# Shaping a minibinder for a transcription elongation factor

A phenylalanine stands out from one helix of this target, with a histidine about a turn before it and an isoleucine about a turn after. The target is a transcription elongation factor from the TACK group of archaea, possibly a single domain of it, and the binder is a 79-residue miniprotein with three helices.

Target sequence: MCIVGRRRRKKIVKVYKPKIPKIFTCPVCGSKSLNITINRKDGNAYVKCANCKLEWSTNVKSYEETIDIYHKLFDEYIDRLE

Starting binder: PPEVEEAIKKFEEFLKELEEIAKKFDNDEIKYFAKATIKTARKIKKKVKKKGKSDPEIIQKFMDIMKFLVEAVKEAMKS

Predicted complex (target, then binder):
Amino acid sequence: MCIVGRRRRKKIVKVYKPKIPKIFTCPVCGSKSLNITINRKDGNAYVKCANCKLEWSTNVKSYEETIDIYHKLFDEYIDRLE
Amino acid sequence: PPEVEEAIKKFEEFLKELEEIAKKFDNDEIKYFAKATIKTARKIKKKVKKKGKSDPEIIQKFMDIMKFLVEAVKEAMKS
């Protein structure tokens, strides 16, 4: 028995997360529709908002995660609001 | 300018909340997220001080950004 009386599917969900897109709140439109994808092979992160069609990309370091990319987007947007 | 002073006061409240989260929680990812958000929040506060007198509409945009950032930290705490 792999897992005693709990959830058989739990193991499948955990094993298959090669890239973890997280849905975040878009700083431009305020909708919870911001998708962040990290491509470790090319060293870039890609950000898209499904609501306002915002598209943005930035370089990513090996230790950076979606949280770090989210803050980079906000830093860029804050700087552009001048 | 009462709008700028009110916004600064709210940003300071948000900063205190984030600092408590960073100290209180044992989860390293939540601590990291809160600390990164504090850095961004201080940047926002600085810009409001500079531009709030000449561009009151930008205050609301920065307030919305701050609220979105705080909400993101709180939502991460649920997982």

Every structure and outcome here comes from a prediction model, so the effects on binding are informed guesses, not measurements.

The binder begins with its second and third helices against the target's His71, Phe74 and Ile78. Each round changes binder residues in the parent sequence, meaning the best design up to that point, and is compared with it.

## Round 1: Ile65 to Lys

What happens when Ile65, on the binder's third helix, becomes Lys?

By the model, the variant is less likely to bind, and the parent sequence stays. Ile65 lies against the target's Phe74, Tyr77 and Ile78, while the Lys variant cannot be placed reliably. A charged amine is probably costly among these nonpolar side chains, which offer it no counter-charge.

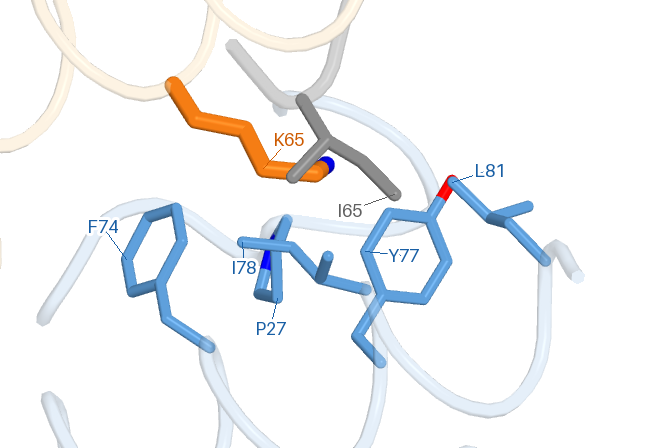
Ile65 to Lys near the target's Phe74, Tyr77 and Ile78, with the old side chain gray, the new one orange and target residues blue. The close-ups each come from a single predicted structure, whose polar contacts are dashed; the description keeps to bonds found in a majority of the models.

## Round 2: Thr40 to Ile

How does the second helix take a change of Thr40 to Ile?

The model rates this design more likely to bind, and it becomes the parent sequence. Thr40 only grazes the target's His71, Phe74, Asp75 and Ile78, whereas Ile settles against His71. Both side chains branch at the beta carbon, but Ile is longer and has no hydroxyl, so it probably fills the gap without burying a polar group.

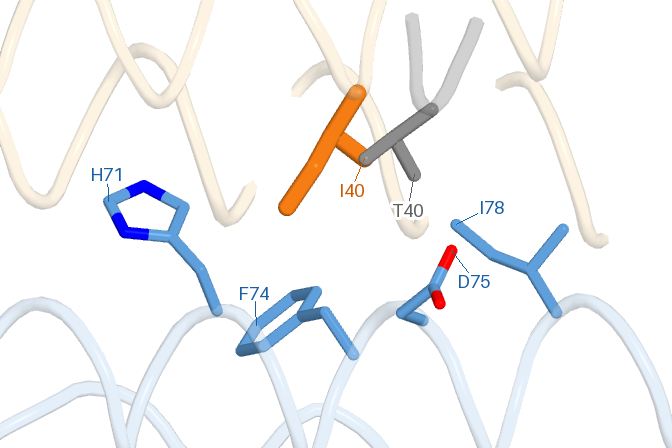
Thr40 to Ile beside the target's His71, Phe74, Asp75 and Ile78.

## Round 3: Glu29 to Val, Ile44 to Phe, Leu69 to Ala, Ala76 to Leu

What comes of Glu29 to Val and Ile44 to Phe on the second helix, with Leu69 to Ala and Ala76 to Leu on the third?

Binding is far less likely in the model, and the changes are dropped. In the parent sequence, Glu29 meets the target's Ile20, Ile44 meets its Ile78 and Leu69 its Phe74, while Ala76 skims its Ile20 and Pro21. The variant has no dependable placement. Shortening Leu69 may leave a hollow and Phe44 may crowd its neighbors, but neither is tested alone.

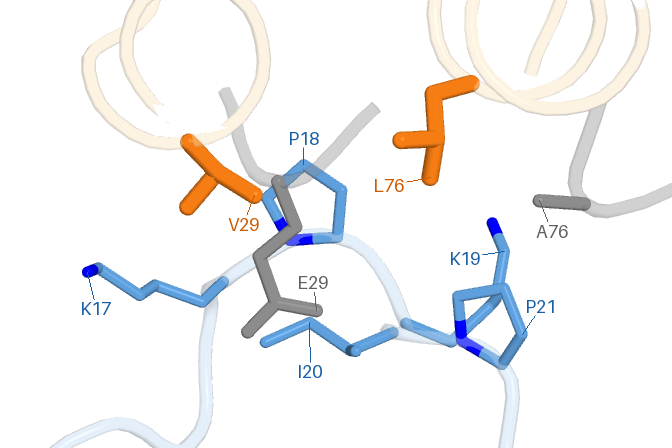
Glu29 to Val and Ala76 to Leu along the target's Lys17 to Pro21.

## Round 4: Phe68 to Trp, Leu69 to Val, Glu75 to Lys

Suppose the third helix receives Phe68 to Trp, Leu69 to Val and Glu75 to Lys. What follows?

The model finds this variant far less likely to bind, so the parent sequence stands. Phe68 sits among the target's Thr25, Pro27, Gly30 and Phe74, Leu69 also touches Phe74, and Glu75 forms a salt bridge with the target's Lys32. The new complex is too uncertain to read. Turning that bridge into a pair of positive charges is one plausible cause, and reshaping the cover over Phe74 is another.

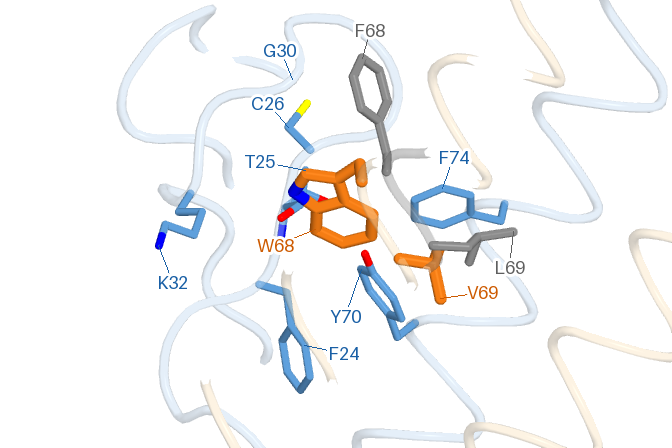
Phe68 to Trp and Leu69 to Val near the target's Thr25, Gly30 and Phe74, with the variant laid onto the earlier pose.

## Round 5: Lys51 to Pro, Ile65 to Lys, Phe68 to Trp

How do Lys51 to Pro on the second helix and Ile65 to Lys and Phe68 to Trp on the third fare together?

They leave the binder far less likely to bind, by the model, and are discarded. Lys51 had touched the target's Glu82 and the other two its Phe74, but no trustworthy arrangement emerges now. Lys65 is already unfavorable alone. Proline, lacking a backbone NH, may also disturb the helix, and Trp may be too bulky.

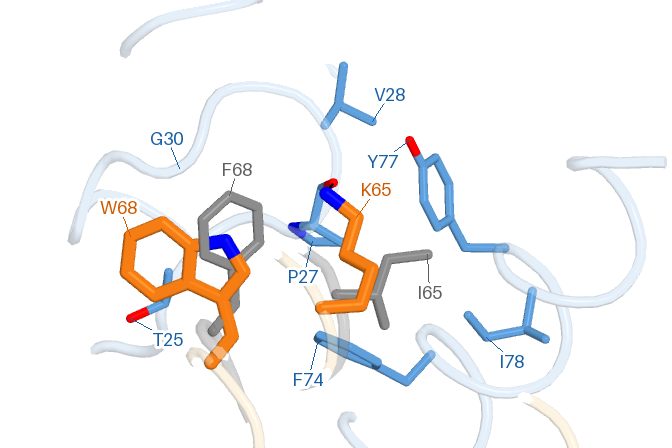
Phe68 to Trp and Ile65 to Lys near the target's Pro27, Phe74, Tyr77 and Ile78.

## Round 6: Tyr32 to Lys, Lys51 to Arg, Ala76 to Glu

What results from Tyr32 to Lys and Lys51 to Arg on the second helix, plus Ala76 to Glu on the third?

This combination is predicted to be less likely to bind and is not kept. Tyr32 touches the target's Ile67 and hydrogen-bonds to its Asp68, whereas Lys reaches the backbone of its Tyr63. Arg51 moves from the target's Glu82 to Leu81, and Glu76 gains contact with its Pro18 and Lys19 backbone. The whole binder shifts, and its Phe33 and Ala36 leave the target's His71. The new contacts apparently do not repay those losses.

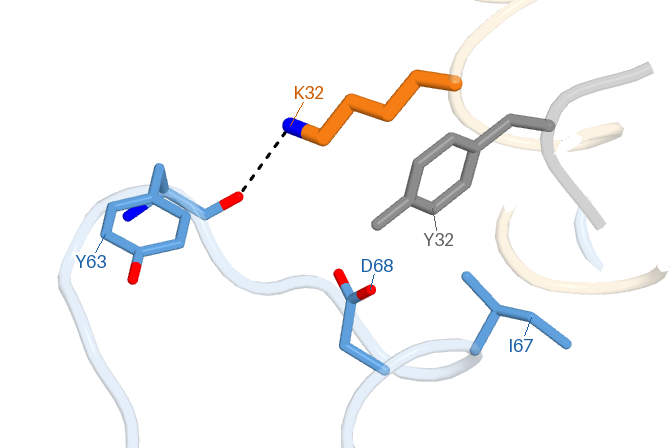
Tyr32 to Lys beside the target's Tyr63, Ile67 and Asp68.

## Round 7: Ile44 to Tyr, Ile65 to Val, Phe68 to His

Where do Ile44 to Tyr on the second helix and Ile65 to Val and Phe68 to His on the third lead?

By the model, to a design far less likely to bind, which is set aside. Tyr44 still meets the target's Ile78, but Val65 trades Tyr77 and Ile78 for the target's Thr25 and Tyr70, keeping Phe74. His68 hydrogen-bonds to Thr25 and gives up Pro27, Gly30 and Phe74. The binder again slides, pulling its Phe33 and Ala36 off the target's His71. A polar ring may suit the Phe68 site poorly, though the changes cannot be separated.

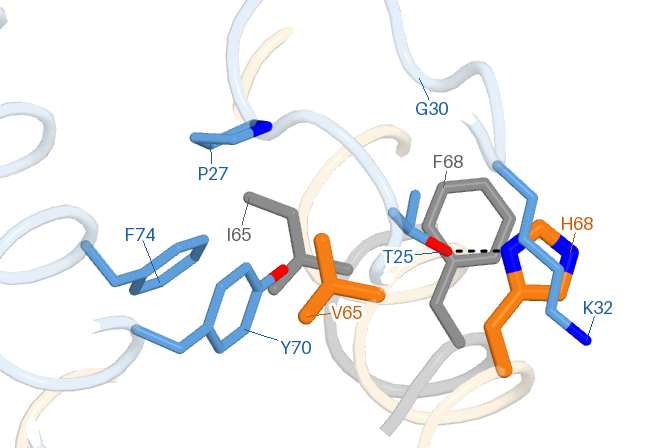
Ile65 to Val and Phe68 to His near the target's Thr25, Tyr70 and Phe74, with the old binder laid onto the new pose.

## Round 8: Tyr32 to Arg, Phe33 to Met, Ile65 to Ala

What is the effect of Tyr32 to Arg and Phe33 to Met on the second helix, with Ile65 to Ala on the third?

The design is more likely to bind, according to the model, and becomes the parent sequence. Arg32 makes a salt bridge to the target's Asp68 in place of a neutral hydrogen bond. Met33 keeps the target's Ile20 and Ile67 but releases Tyr70 and His71, and Ala65 keeps only Phe74. Elsewhere, the binder's Phe25, Asn27 and Met77 reach the target's Tyr16, while its Ile58 loses Leu81. Smaller side chains may let the binder settle toward the Tyr16 loop, but the credit belongs to the set.

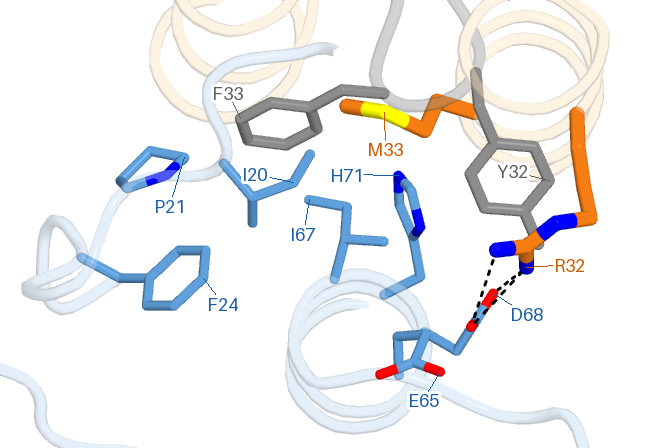
Phe33 to Met and Tyr32 to Arg near the target's Ile20, Ile67, Asp68 and His71.

## Round 9: Ile30 to Leu, Arg32 to His, Lys43 to Arg, Met77 to Tyr

How does the binder respond to Ile30 to Leu, Arg32 to His and Lys43 to Arg on the second helix, and Met77 to Tyr on the third?

Its modelled chance of binding falls sharply, and the parent sequence remains. Ile30 and Met77 had engaged the target's Tyr16, Arg32 its Asp68, and Lys43 its Asp75 and Asp79. The model cannot settle on a position for the variant. Histidine is shorter than arginine and mostly uncharged, so a lost salt bridge may contribute.

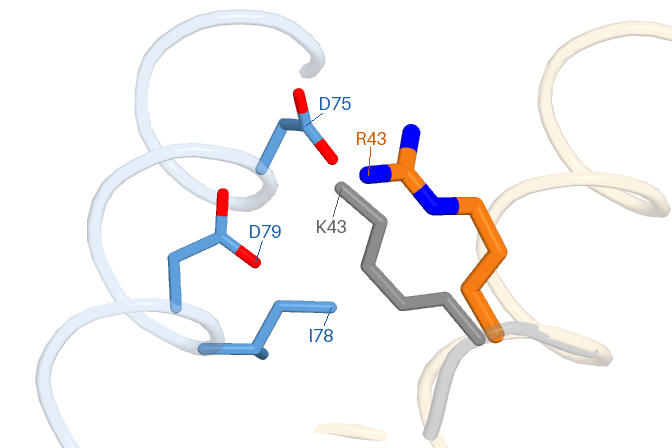
Lys43 to Arg near the target's Asp75, Ile78 and Asp79, with the variant laid onto the earlier pose.

## Round 10: Glu29 to Tyr

Does Glu29 to Tyr, early in the second helix, make a difference?

The model sees it as about equally likely to bind, so Glu stays. Glu29 touches the target's Pro18, and the ring extends that contact to its Ile20 and Ile67. The added surface brings no clear gain, and the contacts do not say why.

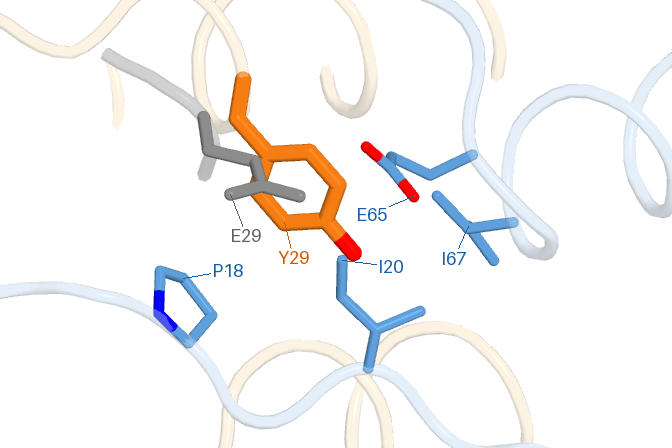
Glu29 to Tyr near the target's Pro18, Ile20, Glu65 and Ile67.

## Round 11: Ala76 to Ile

What does Ala76 to Ile do near the end of the third helix?

It makes binding more likely in the model, giving a new parent sequence. Ala76 offers backbone hydrogen bonds to the target's Tyr16 and Lys19. Ile instead nestles among its Pro18, Ile20, Pro21 and Ile67, and the binder's Ile40 gains Phe74. Filling that nonpolar nook probably explains the gain, even though the binder's Glu29 now lies near the target's like-charged Glu65.

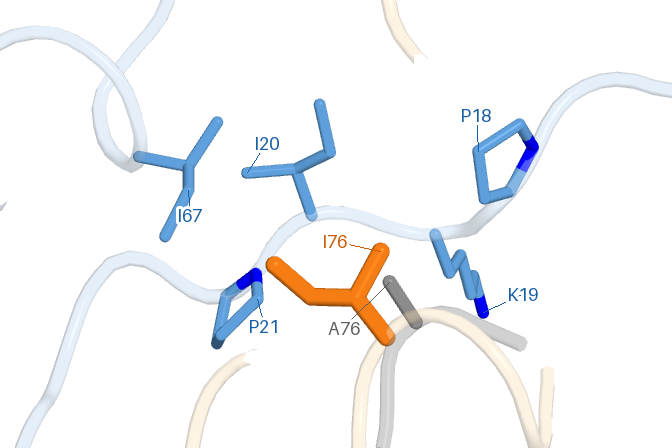
Ala76 to Ile among the target's Pro18, Ile20, Pro21 and Ile67.

## Round 12: Lys43 to Arg

What happens with Lys43 to Arg alone, on the second helix?

The variant is less likely to bind, by the model, and Lys is retained. Lys43 bridges the target's Asp75 and Asp79 and leans on its Ile78, while Arg keeps only Asp75. The binder's Met33 also loses His71, a contact it had regained. The charge is the same, so the broad guanidinium group probably fits less well between the acids.

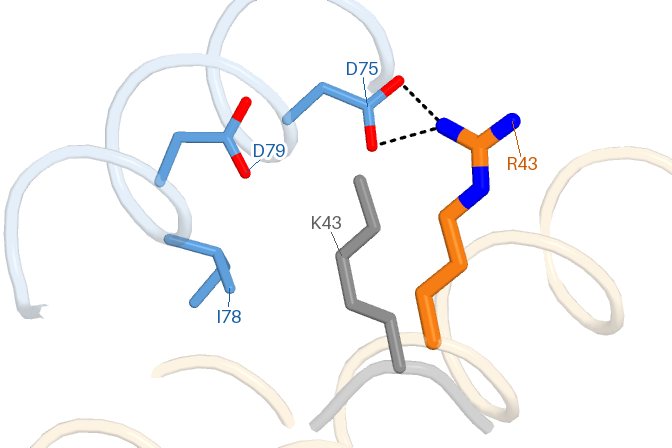
Lys43 to Arg beside the target's Asp75, Ile78 and Asp79.

## Round 13: Phe68 to Ile

How does Phe68 to Ile play out on the third helix?

The predicted likelihood of binding is about unchanged, and the parent sequence holds. Ile keeps the target's Thr25, Pro27 and Phe74, losing Gly30. This site seems not to require an aromatic ring.

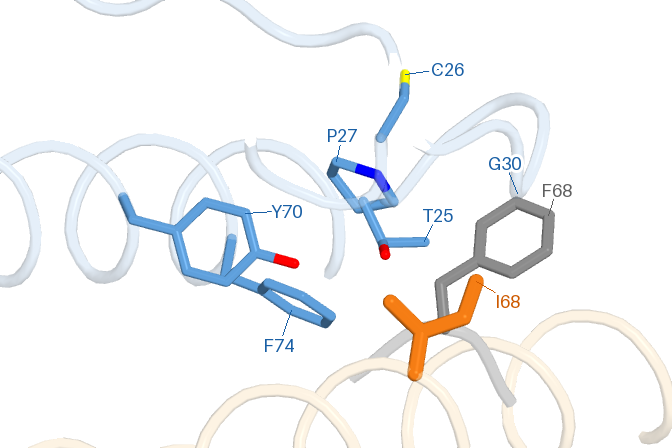
Phe68 to Ile near the target's Thr25, Pro27, Gly30 and Phe74.

## Round 14: Phe62 to Tyr

What does a hydroxyl do when Phe62, on the third helix, becomes Tyr?

By the model, binding is about as likely as before, so Phe stays. Both rings rest against the target's Ile78 and Leu81, and Tyr adds a hydrogen bond to the Leu81 backbone. That bond may merely replace one with water.

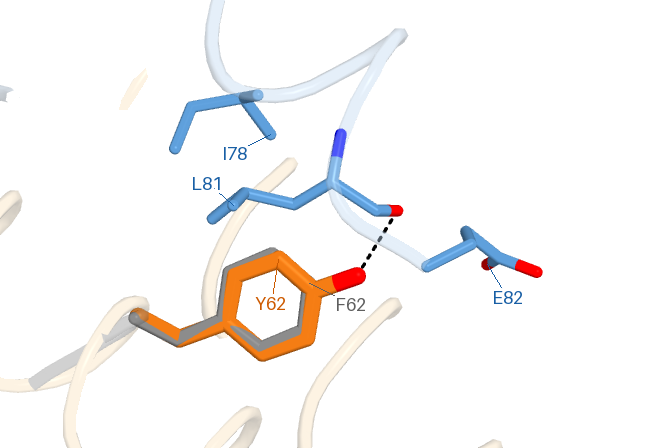
Phe62 to Tyr beside the target's Ile78, Leu81 and Glu82.

## Round 15: Phe25 to Tyr, Ile30 to Met, Phe68 to Leu

What follows from Phe25 to Tyr in a loop, Ile30 to Met on the second helix and Phe68 to Leu on the third?

The model judges the result less likely to bind, and it is dropped. Tyr25 and Met30 both keep the target's Tyr16, and Leu68 gives up only Gly30. Farther off, the binder's Met33 loses the target's His71 and its Ile40 loses Phe74, while its Lys47 gains a salt bridge to Asp79. These conservative changes may together loosen the middle of the interface.

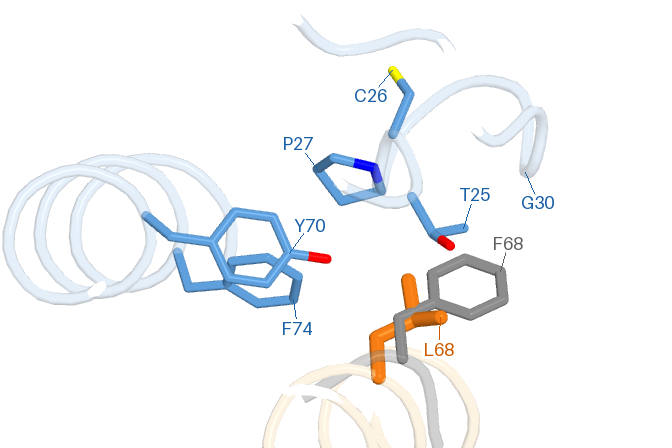
Phe68 to Leu near the target's Thr25, Pro27, Gly30 and Phe74.

## Round 16: Asp28 to Glu

Does Asp28 to Glu, at the start of the second helix, matter?

The variant is about equally likely to bind in the model and is not adopted. Neither acid makes lasting contact with the target, so the extra methylene presumably has little to act on.

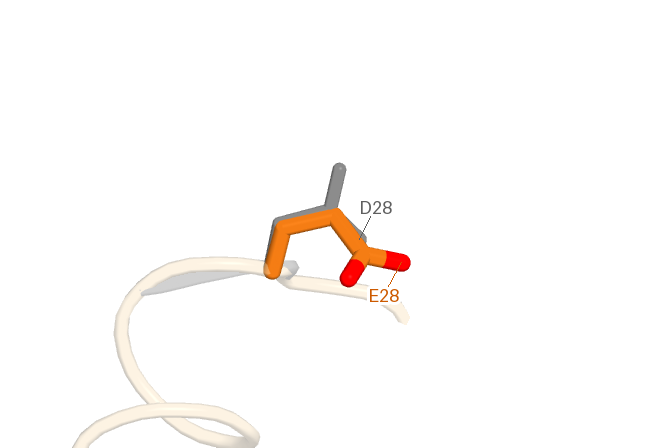
Asp28 to Glu, with no target residue close enough to draw.

## Round 17: Phe62 to Leu, Phe68 to Tyr, Val73 to Asn, Met77 to Tyr

How does the third helix fare with Phe62 to Leu, Phe68 to Tyr, Val73 to Asn and Met77 to Tyr?

Binding becomes less likely, by the model, and the parent sequence is kept. Leu62 and Tyr68 preserve their predecessors' contacts. Where Val73 and Met77 only brushed the target, Asn73 hydrogen-bonds to its His71 and the binder's Tyr77 engages its Tyr16. The binder's Lys43 loses the target's Ile78, but the contacts offer little explanation overall. Burying a polar Asn may cost more than its bond returns.

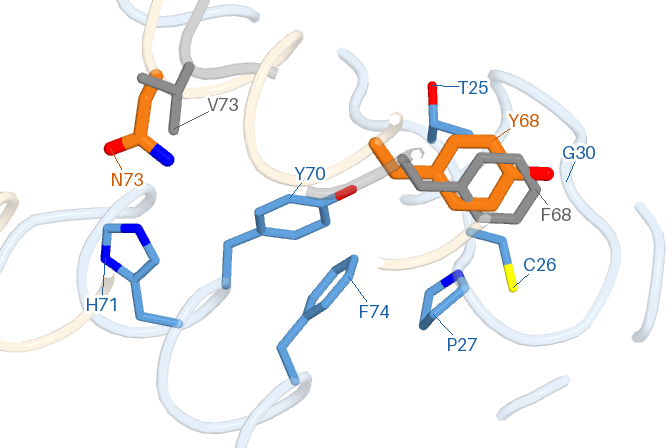
Phe68 to Tyr and Val73 to Asn near the target's Pro27, His71 and Phe74.

## Round 18: Pro1 to Ser, Asn27 to Ser, Phe68 to Ile, Lys78 to Asn

What comes of Pro1 to Ser and Asn27 to Ser in loops, with Phe68 to Ile and Lys78 to Asn on the third helix?

The model finds this design more likely to bind, and it is carried forward. Position 1 stays clear of the target, Ser27 gives up a hydrogen bond to the target's Tyr16 backbone, and Asn78 newly skims its Lys14 and Tyr16. Ile68 keeps the same partners as Phe. The binder's Glu17 and Ile21 now engage Tyr16 as its Ile30 lets go, and its Phe25 gains Pro18. Since Ile68 alone is neutral, the gain may come from this rearrangement around the target's loop.

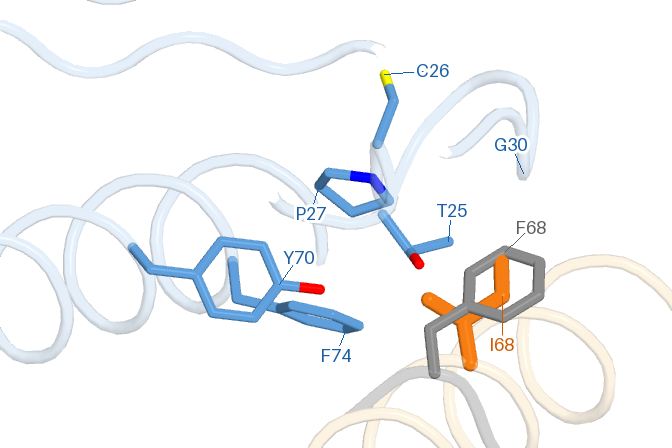
Phe68 to Ile beside the target's Thr25, Pro27, Gly30 and Phe74.

## The resulting design

The round 18 design is the best overall. By the model, it is far more likely to bind than the starting binder, and its interface is predicted with confidence.

Final binder: SPEVEEAIKKFEEFLKELEEIAKKFDSDEIKRMAKATIKIARKIKKKVKKKGKSDPEIIQKFMDAMKILVEAVKEIMNS

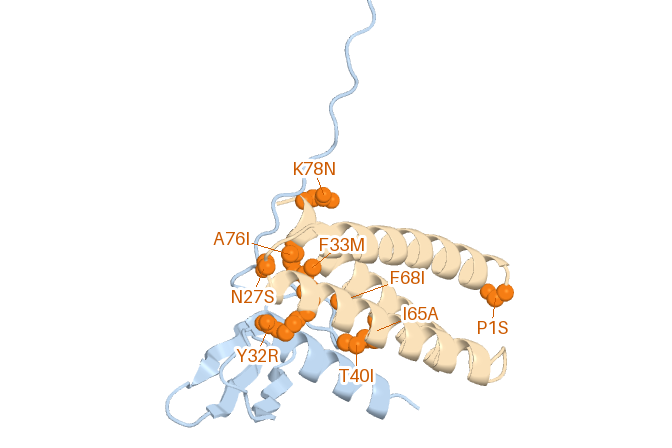
The final complex, with the target pale blue, the binder pale orange and side chains that differ from the start as orange spheres.

## What this target wants

The predictions favor nonpolar cover along the target's helix. Binder Met33, Ala36 and Ile40 meet His71, with a hydrogen bond from Thr37. Binder Ile40, Ala65, Ile68 and Leu69 surround the target's Phe74, and binder Ile44, Ile58 and Phe62 cover its Ile78 and Leu81. Position 65 can be small, and 68 accepts Phe or Ile.

They also favor engaging the target's loop from Tyr16 to Pro21, with Ile at binder position 76 and support from binder Glu17, Ile21, Phe25 and Met77. The clearest single gains come from Ile at 40 and 76, where small side chains leave room. Around the rim, the favored design pairs binder Arg32 with the target's Asp68, binder Lys43 with its Asp75 and Asp79, and binder Glu75 with its Lys32.

The predictions disfavor Lys at binder position 65 and Arg at 43. Trp or His at 68, a shortened residue 69 and a reversed charge at 75 are suspect, though seen only in combinations. Designs that slide off the target's His71 are predicted to fare worse, and an added hydrogen bond is not by itself a sign of better predicted binding.